The target is a TfoX N-terminal domain-containing protein, and the sequence used here may cover just one domain of it. The site is a largely helical surface, with nonpolar side chains bordered by charged ones, and the binder is a nanobody (VHH) that reaches it with all three CDR loops. Nothing here has been tested at the bench: the structures and all effects on binding are computed predictions.

Target sequence: MAAPISSEDALERWDLLAAELGDPAISRSRMMGRPILTREGTMFACLNGDSVGFKLGAGTPEHDGALDVPGAELFDPSGKGRPFKDWVSIPLAEAEQWLPFAQCAVMHVAGSEAGSESEAESGSARGA

Starting nanobody: EVQLVESGGGLVQPGGSLTLSCAASGSISGALLVAWYRQAPGKKRELVAGILSSGQIMYMDSVKGRFTISRDNAKNSVYLQMNSLRAEDTAVYYCAAFLRRSPGRSERYWGQGTLVTVSS

The predicted pose of the binder on its target:
């Protein structure tokens, strides 16, 4: 099983993305021949050819916002029509969007760990 | 175009507290992400705390329990309450907001930064 070849530009922008996230809990790794980023062992970003998939959570505003990016689609690294519903793939042509959505993905996987919800808009909630 | 302006930085002793404020020139209530970053001398800029549009909050591990991020949408402001400050918290702190400007286009805005120095 061969991962798609990433262009030199995609690899460069991926390296910049990884460097700019700046969270010491983030690690670089590989999965099935593709570069990935994990936070405390949970994958949140994957370079697949000239696109990056981000784990944003189906139904979240961040997921919706990512799907609005030109050329974005649900992340389907196998190419067999079985996309990961929680993941959105964003193409290199829109790489300016990679860092902001990577940060959303990092927060998504970090926040799902404890199951505790913050108050809506912290400090504006009534009764709690 | 949205401008972000940080304030509240300064010199403080270890164990002290500061509140950082970030005022936005326009609405940030629909931001996909609002966050505080910091950059210490010789270090890469790092995320300190953030709030997703869902209200979900994240803190970097080293500040968890000491720092609290909040927002006030009526005032277009984001805050970082910093307690139990340590020397390693010394950095320039930046406010950032990730806003949808139009369908398919989102932009990240940065403030100019405010310096926090934690020293005896």

Residues are numbered sequentially along each chain, not by an antibody scheme. Each mutant is made from and compared with the reference, meaning the best design so far, which at first is the starting nanobody.

## Mutant 1: Phe98→Leu

Phe98, in the nanobody's CDR3, rests against target Pro100, Phe101 and Cys104. Replacing it with leucine is predicted to weaken binding, so phenylalanine stays. Leu98 reaches only Pro100, and the salt bridge from framework Asp61 to target Arg39 disappears. Either loss may contribute in this background.

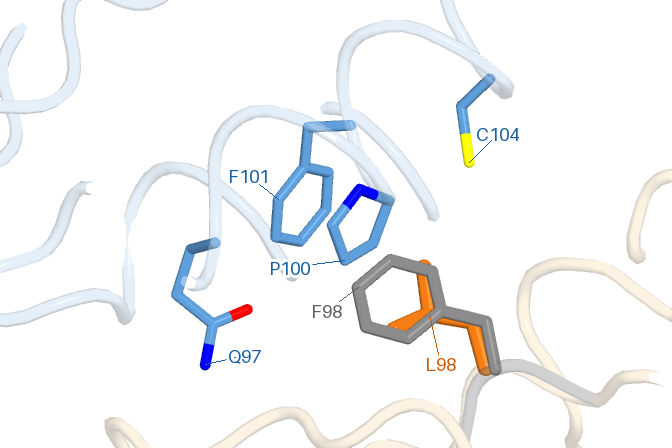
Phe98→Leu, with the old side chain in gray, the new one in orange, and target Gln97, Pro100, Phe101 and Cys104 in blue. The close-ups each come from a single predicted structure, whose polar contacts are dashed; some don't hold up in repeat predictions, and the text doesn't count them.

## Mutant 2: Phe98→Met

Here methionine replaces the same ring over target Pro100, Phe101 and Cys104. The substitution is predicted to diminish binding and is dropped. Met98 keeps those partners, while the nanobody shifts and its Met60 meets target Pro24. The contacts alone do not explain the decline.

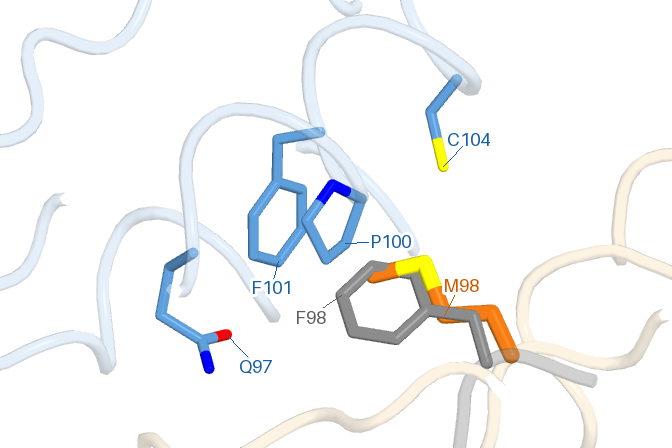
Phe98→Met beside target Gln97, Pro100, Phe101 and Cys104.

## Mutant 3: Met58→Phe

Met58 of CDR2 lies across target Arg39, Val106, Met107 and Ala110. A phenylalanine here is predicted to weaken binding, and the reference stands. The ring touches only Val106 and Met107, the pose moves, and nanobody Gln56 loses its hydrogen bond to the Met107 backbone. A flexible chain probably follows this surface better than a rigid ring.

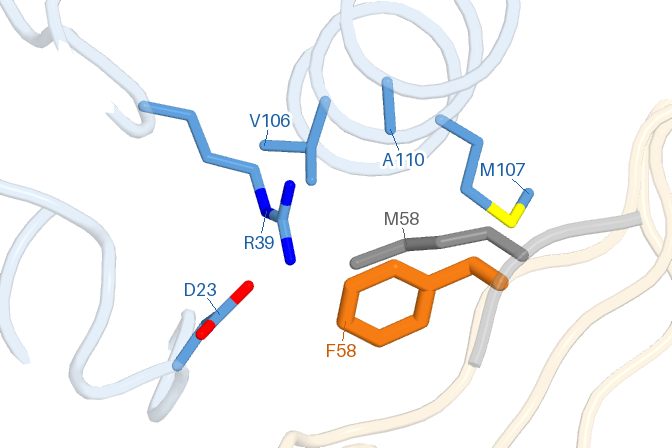
Met58→Phe with target Arg39, Val106, Met107 and Ala110.

## Mutant 4: Leu52→Tyr

Tyrosine takes the place of CDR2 Leu52, which nestles among target Glu62, Cys104 and Met107. This is predicted to weaken binding severely, and leucine is retained. The mutant cannot be placed reliably on the target, so its contacts are unknown. A long phenolic side chain may simply not fit the space.

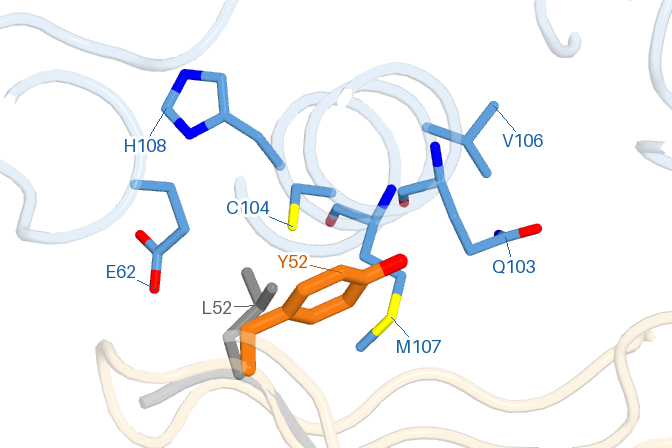
Leu52→Tyr overlaid on the reference pose, near target Glu62, Cys104, Met107 and His108.

## Mutant 5: Leu52→Ile

The same leucine, in contact with target Glu62, Cys104 and Met107, becomes its isomer isoleucine. The change is predicted to diminish binding and is not kept. Ile52 holds Cys104 and Met107 but lets go of Glu62, and nanobody Asp61 loses its salt bridge to target Arg39. Since size is unchanged, branching closer to the backbone is the likely problem.

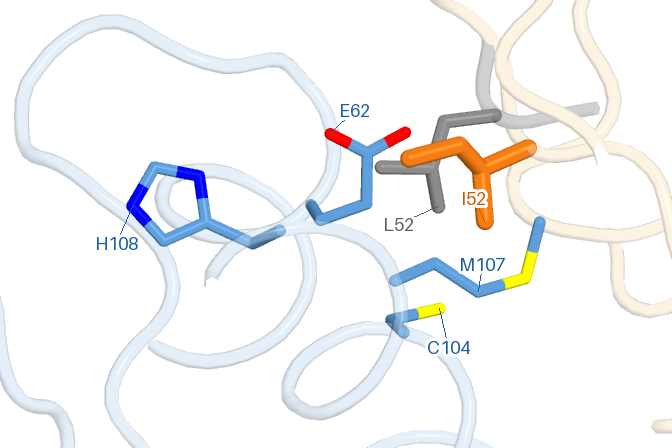
Leu52→Ile among target Glu62, Cys104, Met107 and His108.

## Mutant 6: Gln56→Leu

Gln56 in CDR2 hydrogen-bonds to the backbone of target Met107 and His108 and leans on Gly111. With leucine there, predicted binding is about the same, and the reference does not change. Leu56 keeps only the Gly111 contact, in a shifted pose. The glutamine's hydrogen bonds may bring little net gain, as is common when water can satisfy the same groups.

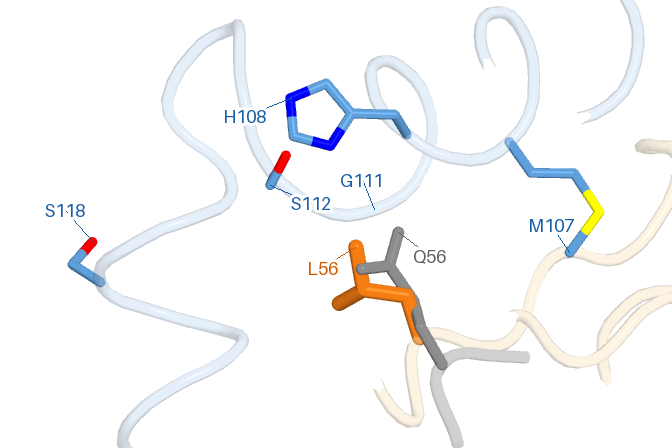
Gln56→Leu next to target Met107, His108, Gly111 and Ser112.

## Mutant 7: Leu32→Ile

In CDR1, Leu32 sits against target Pro61 and Phe101. Isoleucine at this position is predicted to diminish binding sharply and is discarded. No dependable bound arrangement emerges. One possibility is that a β-branched residue crowds its own loop or fails to put its bulk where leucine meets the target's rings.

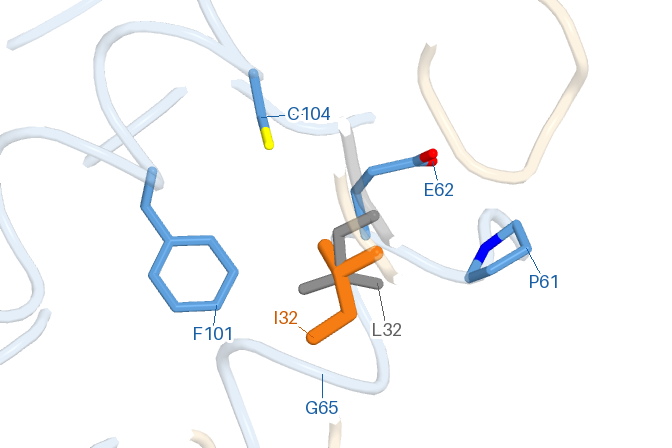
Leu32→Ile with target Pro61, Glu62, Phe101 and Cys104.

## Mutant 8: Arg100→Tyr

Arg100 of CDR3 touches target Gly65 and forms a salt bridge with Asp68. Exchanging it for tyrosine is predicted to weaken binding, so arginine remains. Tyr100 contacts target Gly65 and Phe101 but has no charge to offer Asp68. The nanobody also shifts, breaking its Gln56 hydrogen bond to target Met107 and its Asp61 salt bridge to target Arg39. The added aromatic packing apparently does not repay these polar losses.

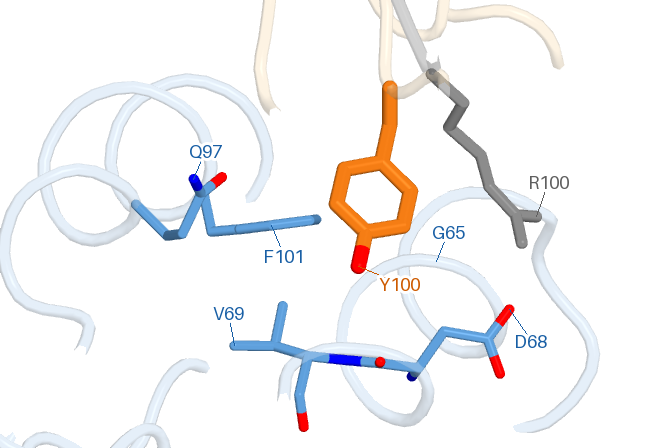
Arg100→Tyr near target Gly65, Asp68 and Phe101.

## Mutant 9: Leu52→Trp

This mutant puts tryptophan where nanobody Leu52 meets target Glu62, Cys104 and Met107. It is predicted to diminish binding greatly and is set aside. The modelled complex is too uncertain to read contacts from. Together with tyrosine and isoleucine, the result suggests a space that suits both the size and the shape of leucine.

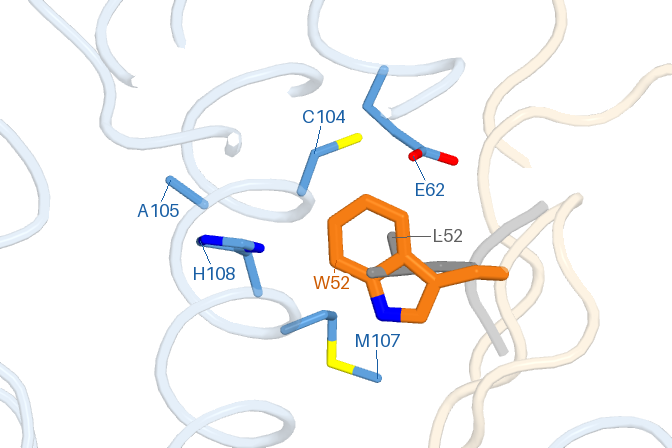
Leu52→Trp beside target Glu62, Cys104, Met107 and His108.

## Mutant 10: Ser53→Arg

Ser53 in CDR2 lies against target Pro61 and hydrogen-bonds to Glu62 through its backbone and its hydroxyl. Arginine is predicted to weaken binding drastically, leaving the reference as it is. The mutant has no trustworthy pose. Although its charge complements Glu62, arginine is probably too large for a spot where the loop runs so close to the target.

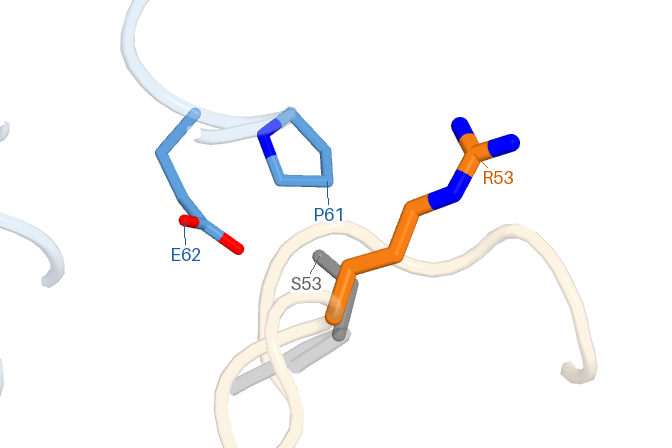
Ser53→Arg with target Pro61 and Glu62.

## Mutant 11: Gly50→Met

Gly50 of CDR2 only grazes target Met107. Adding a methionine side chain is predicted to diminish binding steeply, and glycine stays. Where this mutant would sit is unclear. The seeming gap above the glycine may be room that Met107 or neighboring nanobody side chains need.

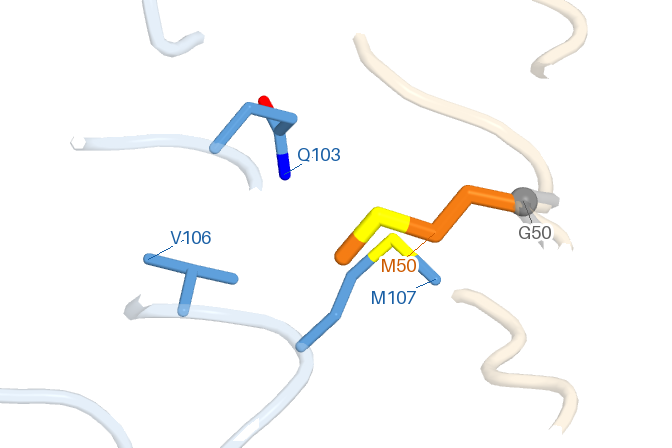
Gly50→Met superimposed on the reference pose, with target Gln103, Val106 and Met107.

## Mutant 12: Ser54→Pro

Proline replaces CDR2 Ser54, which makes only glancing contact with target Glu62. The substitution is predicted to weaken binding and is not carried forward. Pro54 has no consistent target partner, and although nanobody Leu52 gains target His108, neighboring Ser53 loses its hydrogen bonds to Glu62. Proline lacks a backbone NH and restricts the chain, which plausibly disturbs how this turn holds the glutamate.

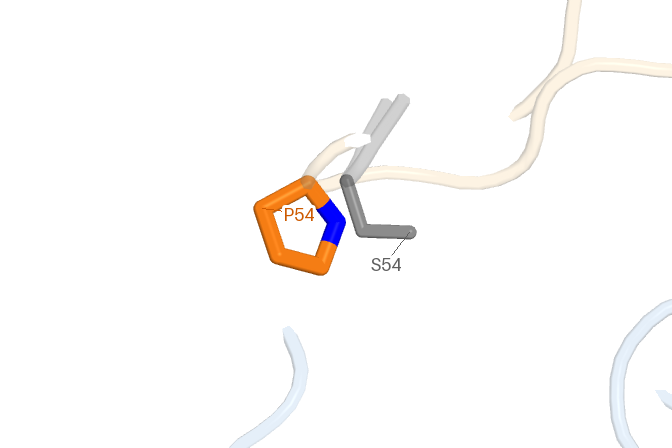
Ser54→Pro, with no target residue near enough to be drawn.

## Mutant 13: Gln56→Arg

Nanobody Gln56, which bonds to the backbone of target Met107 and His108 and touches Gly111, becomes arginine. This is predicted to strengthen binding greatly, and the mutant becomes the reference.

Arg56 hydrogen-bonds to the backbone of His108 and Gly111, lies against His108 and forms a salt bridge with target Glu113. As the pose adjusts, nanobody Leu52 gains His108, and Ser54 gains contact with target Thr60 and a backbone hydrogen bond to Glu62. Meanwhile nanobody Leu32 parts from target Pro61, and Phe98 from target Phe101. Arginine's reach and positive charge, which neither glutamine nor leucine supplies, probably account for the gain, perhaps helped by the closer fit of CDR2.

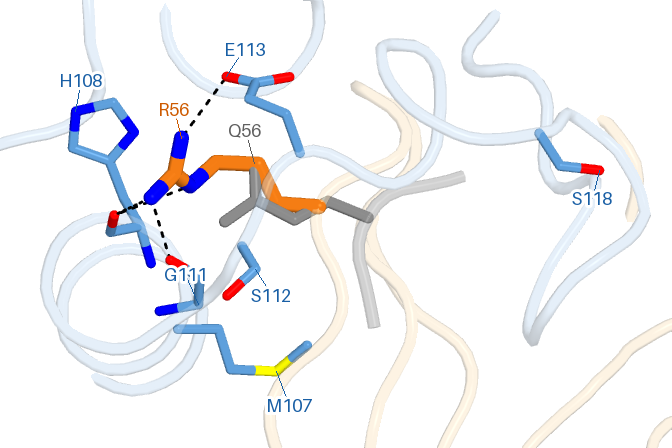
Gln56→Arg alongside target Met107, His108, Gly111 and Glu113.

## Mutant 14: Leu32→Val

In the new reference, CDR1 Leu32 contacts target Phe101 and Cys104. Shortening it to valine is predicted to weaken binding severely, so leucine is kept. No convincing pose is found. Valine and isoleucine are both β-branched, which suggests that this position depends on leucine's fork lying farther from the backbone.

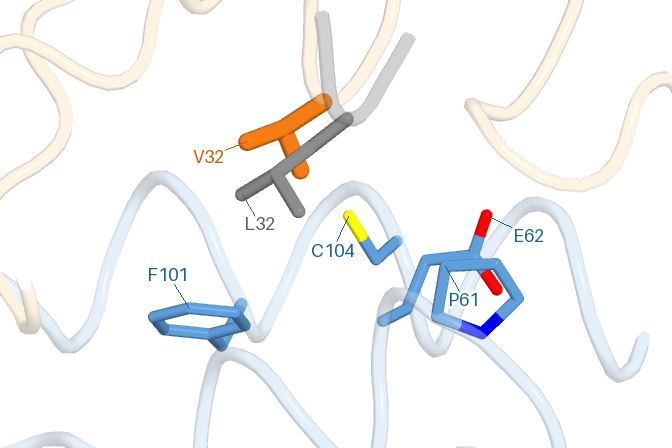
Leu32→Val near target Pro61, Glu62, Phe101 and Cys104.

## Mutant 15: Ser54→Tyr

Nanobody Ser54 now touches target Thr60 and hydrogen-bonds to Glu62 by backbone and side chain. Tyrosine leaves predicted binding essentially unchanged and is not adopted. Tyr54 rests on Thr60 and Glu62 and hydrogen-bonds to target His108.

In the shifted pose, nanobody Leu32 gains target Pro61 and Glu62, and Arg56 trades its hydrogen bond to target Gly111 for simple packing. Nanobody Met58 and Phe98 lose target Arg39 and Gln103, respectively. The gains and losses appear to cancel.

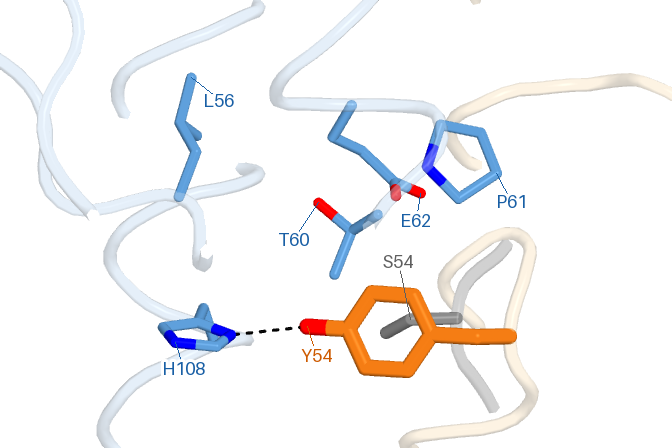
Ser54→Tyr with target Thr60, Pro61, Glu62 and His108.

## Mutant 16: Pro103→Ser

Pro103 in CDR3 just brushes target Asp68. Serine here is predicted to boost binding, and it joins Arg56 in the reference. Ser103 itself makes only faint contact, with target Pro70. Elsewhere, nanobody Leu32 picks up target Pro61 and Glu62, Phe98 exchanges target Gln103 for Phe101, and Ser53 loses its side-chain hydrogen bond to Glu62. The benefit is probably indirect, with a less constrained CDR3 letting other residues settle against the target.

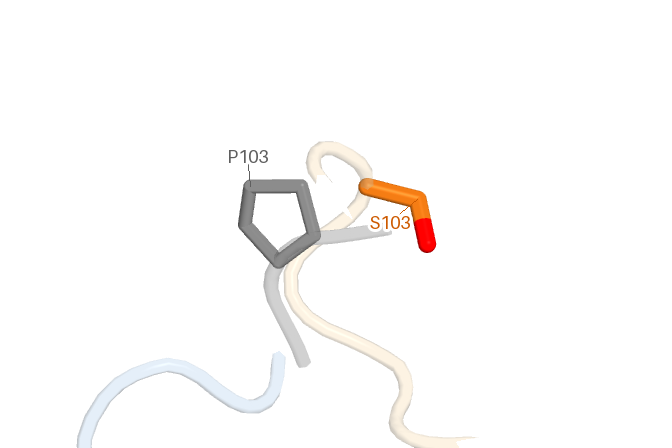
Pro103→Ser, with no target residue within drawing range.

## Mutant 17: Phe98→Leu

With Arg56 and Ser103 in place, leucine again replaces nanobody Phe98, which lies on target Pro100, Phe101 and Cys104. The substitution is predicted to strengthen binding and enters the reference.

Leu98 touches only Pro100, just as in mutant 1, so its own contacts do not explain the reversal. This time nothing is lost elsewhere, and the altered interface may accommodate the smaller side chain more easily. Whether that depends on Arg56, Ser103 or both cannot be separated.

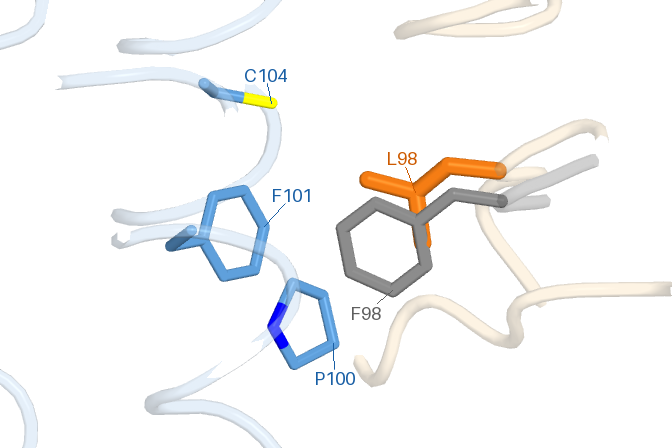
Phe98→Leu beside target Pro100, Phe101 and Cys104.

## Mutant 18: Met58→Lys

Met58 of CDR2 now covers target Val106, Met107 and Ala110. Lysine is predicted to diminish binding, so methionine remains. Lys58 keeps Met107 and Ala110 and forms a salt bridge with target Glu113, but it leaves Val106 and sits near the like charge of target Arg39.

The pose moves, giving the backbone of nanobody Ile57 hydrogen bonds to target Ser112 and Glu113. However, nanobody Leu33 loses target Gln103, Leu52 loses target His108, and Arg56 no longer bonds to target Gly111. Repulsion and the lost contacts likely outweigh the new polar bonds.

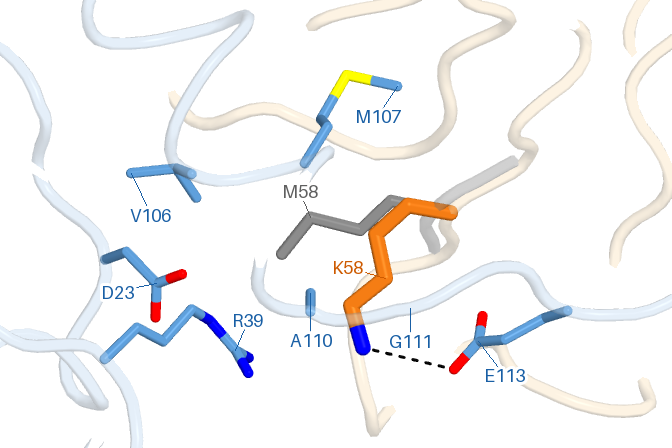
Met58→Lys among target Arg39, Val106, Met107, Ala110 and Glu113.

## The final design and what the target favors

The best design is mutant 17, which carries Gln56→Arg/Phe98→Leu/Pro103→Ser. Together these substitutions are predicted to strengthen binding greatly over the starting nanobody, and the interface is modelled with confidence.

Final nanobody: EVQLVESGGGLVQPGGSLTLSCAASGSISGALLVAWYRQAPGKKRELVAGILSSGRIMYMDSVKGRFTISRDNAKNSVYLQMNSLRAEDTAVYYCAALLRRSSGRSERYWGQGTLVTVSS

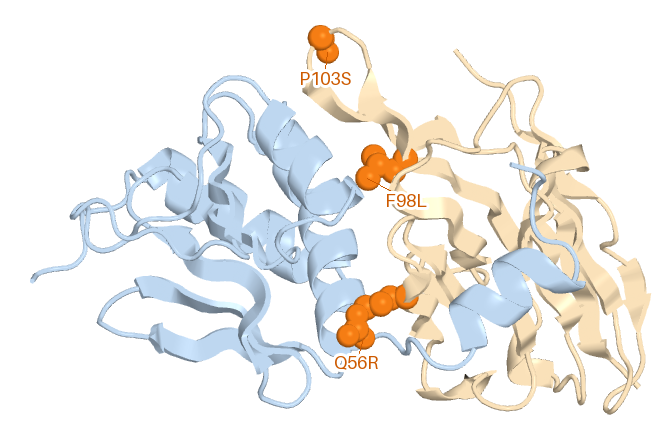
The whole final complex, with the target in pale blue, the nanobody in pale orange and the side chains of Gln56→Arg/Phe98→Leu/Pro103→Ser as orange spheres.

The predictions favor a closely fitted aliphatic center. Nanobody Leu32 covers target Pro61, Glu62 and Phe101, while Leu52 fits among target Glu62, Cys104, Met107 and His108. Both positions prefer leucine to every alternative tried. Position 58 does best with flexible, uncharged methionine over target Val106, Met107 and Ala110.

Around that center, they favor polar partners for the target's acidic residues: nanobody Arg56 for Glu113, Arg100 for Asp68, and the Ser53–Ser54 turn for Glu62. Nanobody Arg105 also pairs with target Glu94, though no mutant tests it. Position 54 tolerates tyrosine. In CDR3, serine is preferred to proline at 103, and leucine is preferred at 98 only in the background containing Arg56 and Ser103, so a rejected substitution can merit another try after the interface changes.

The predictions argue against β-branched residues at nanobody positions 32 and 52, aromatic rings at 52 and 58, long side chains at 50 and 53, proline at 54, lysine at 58 beside target Arg39, and trading the charge at 100 for a tyrosine ring.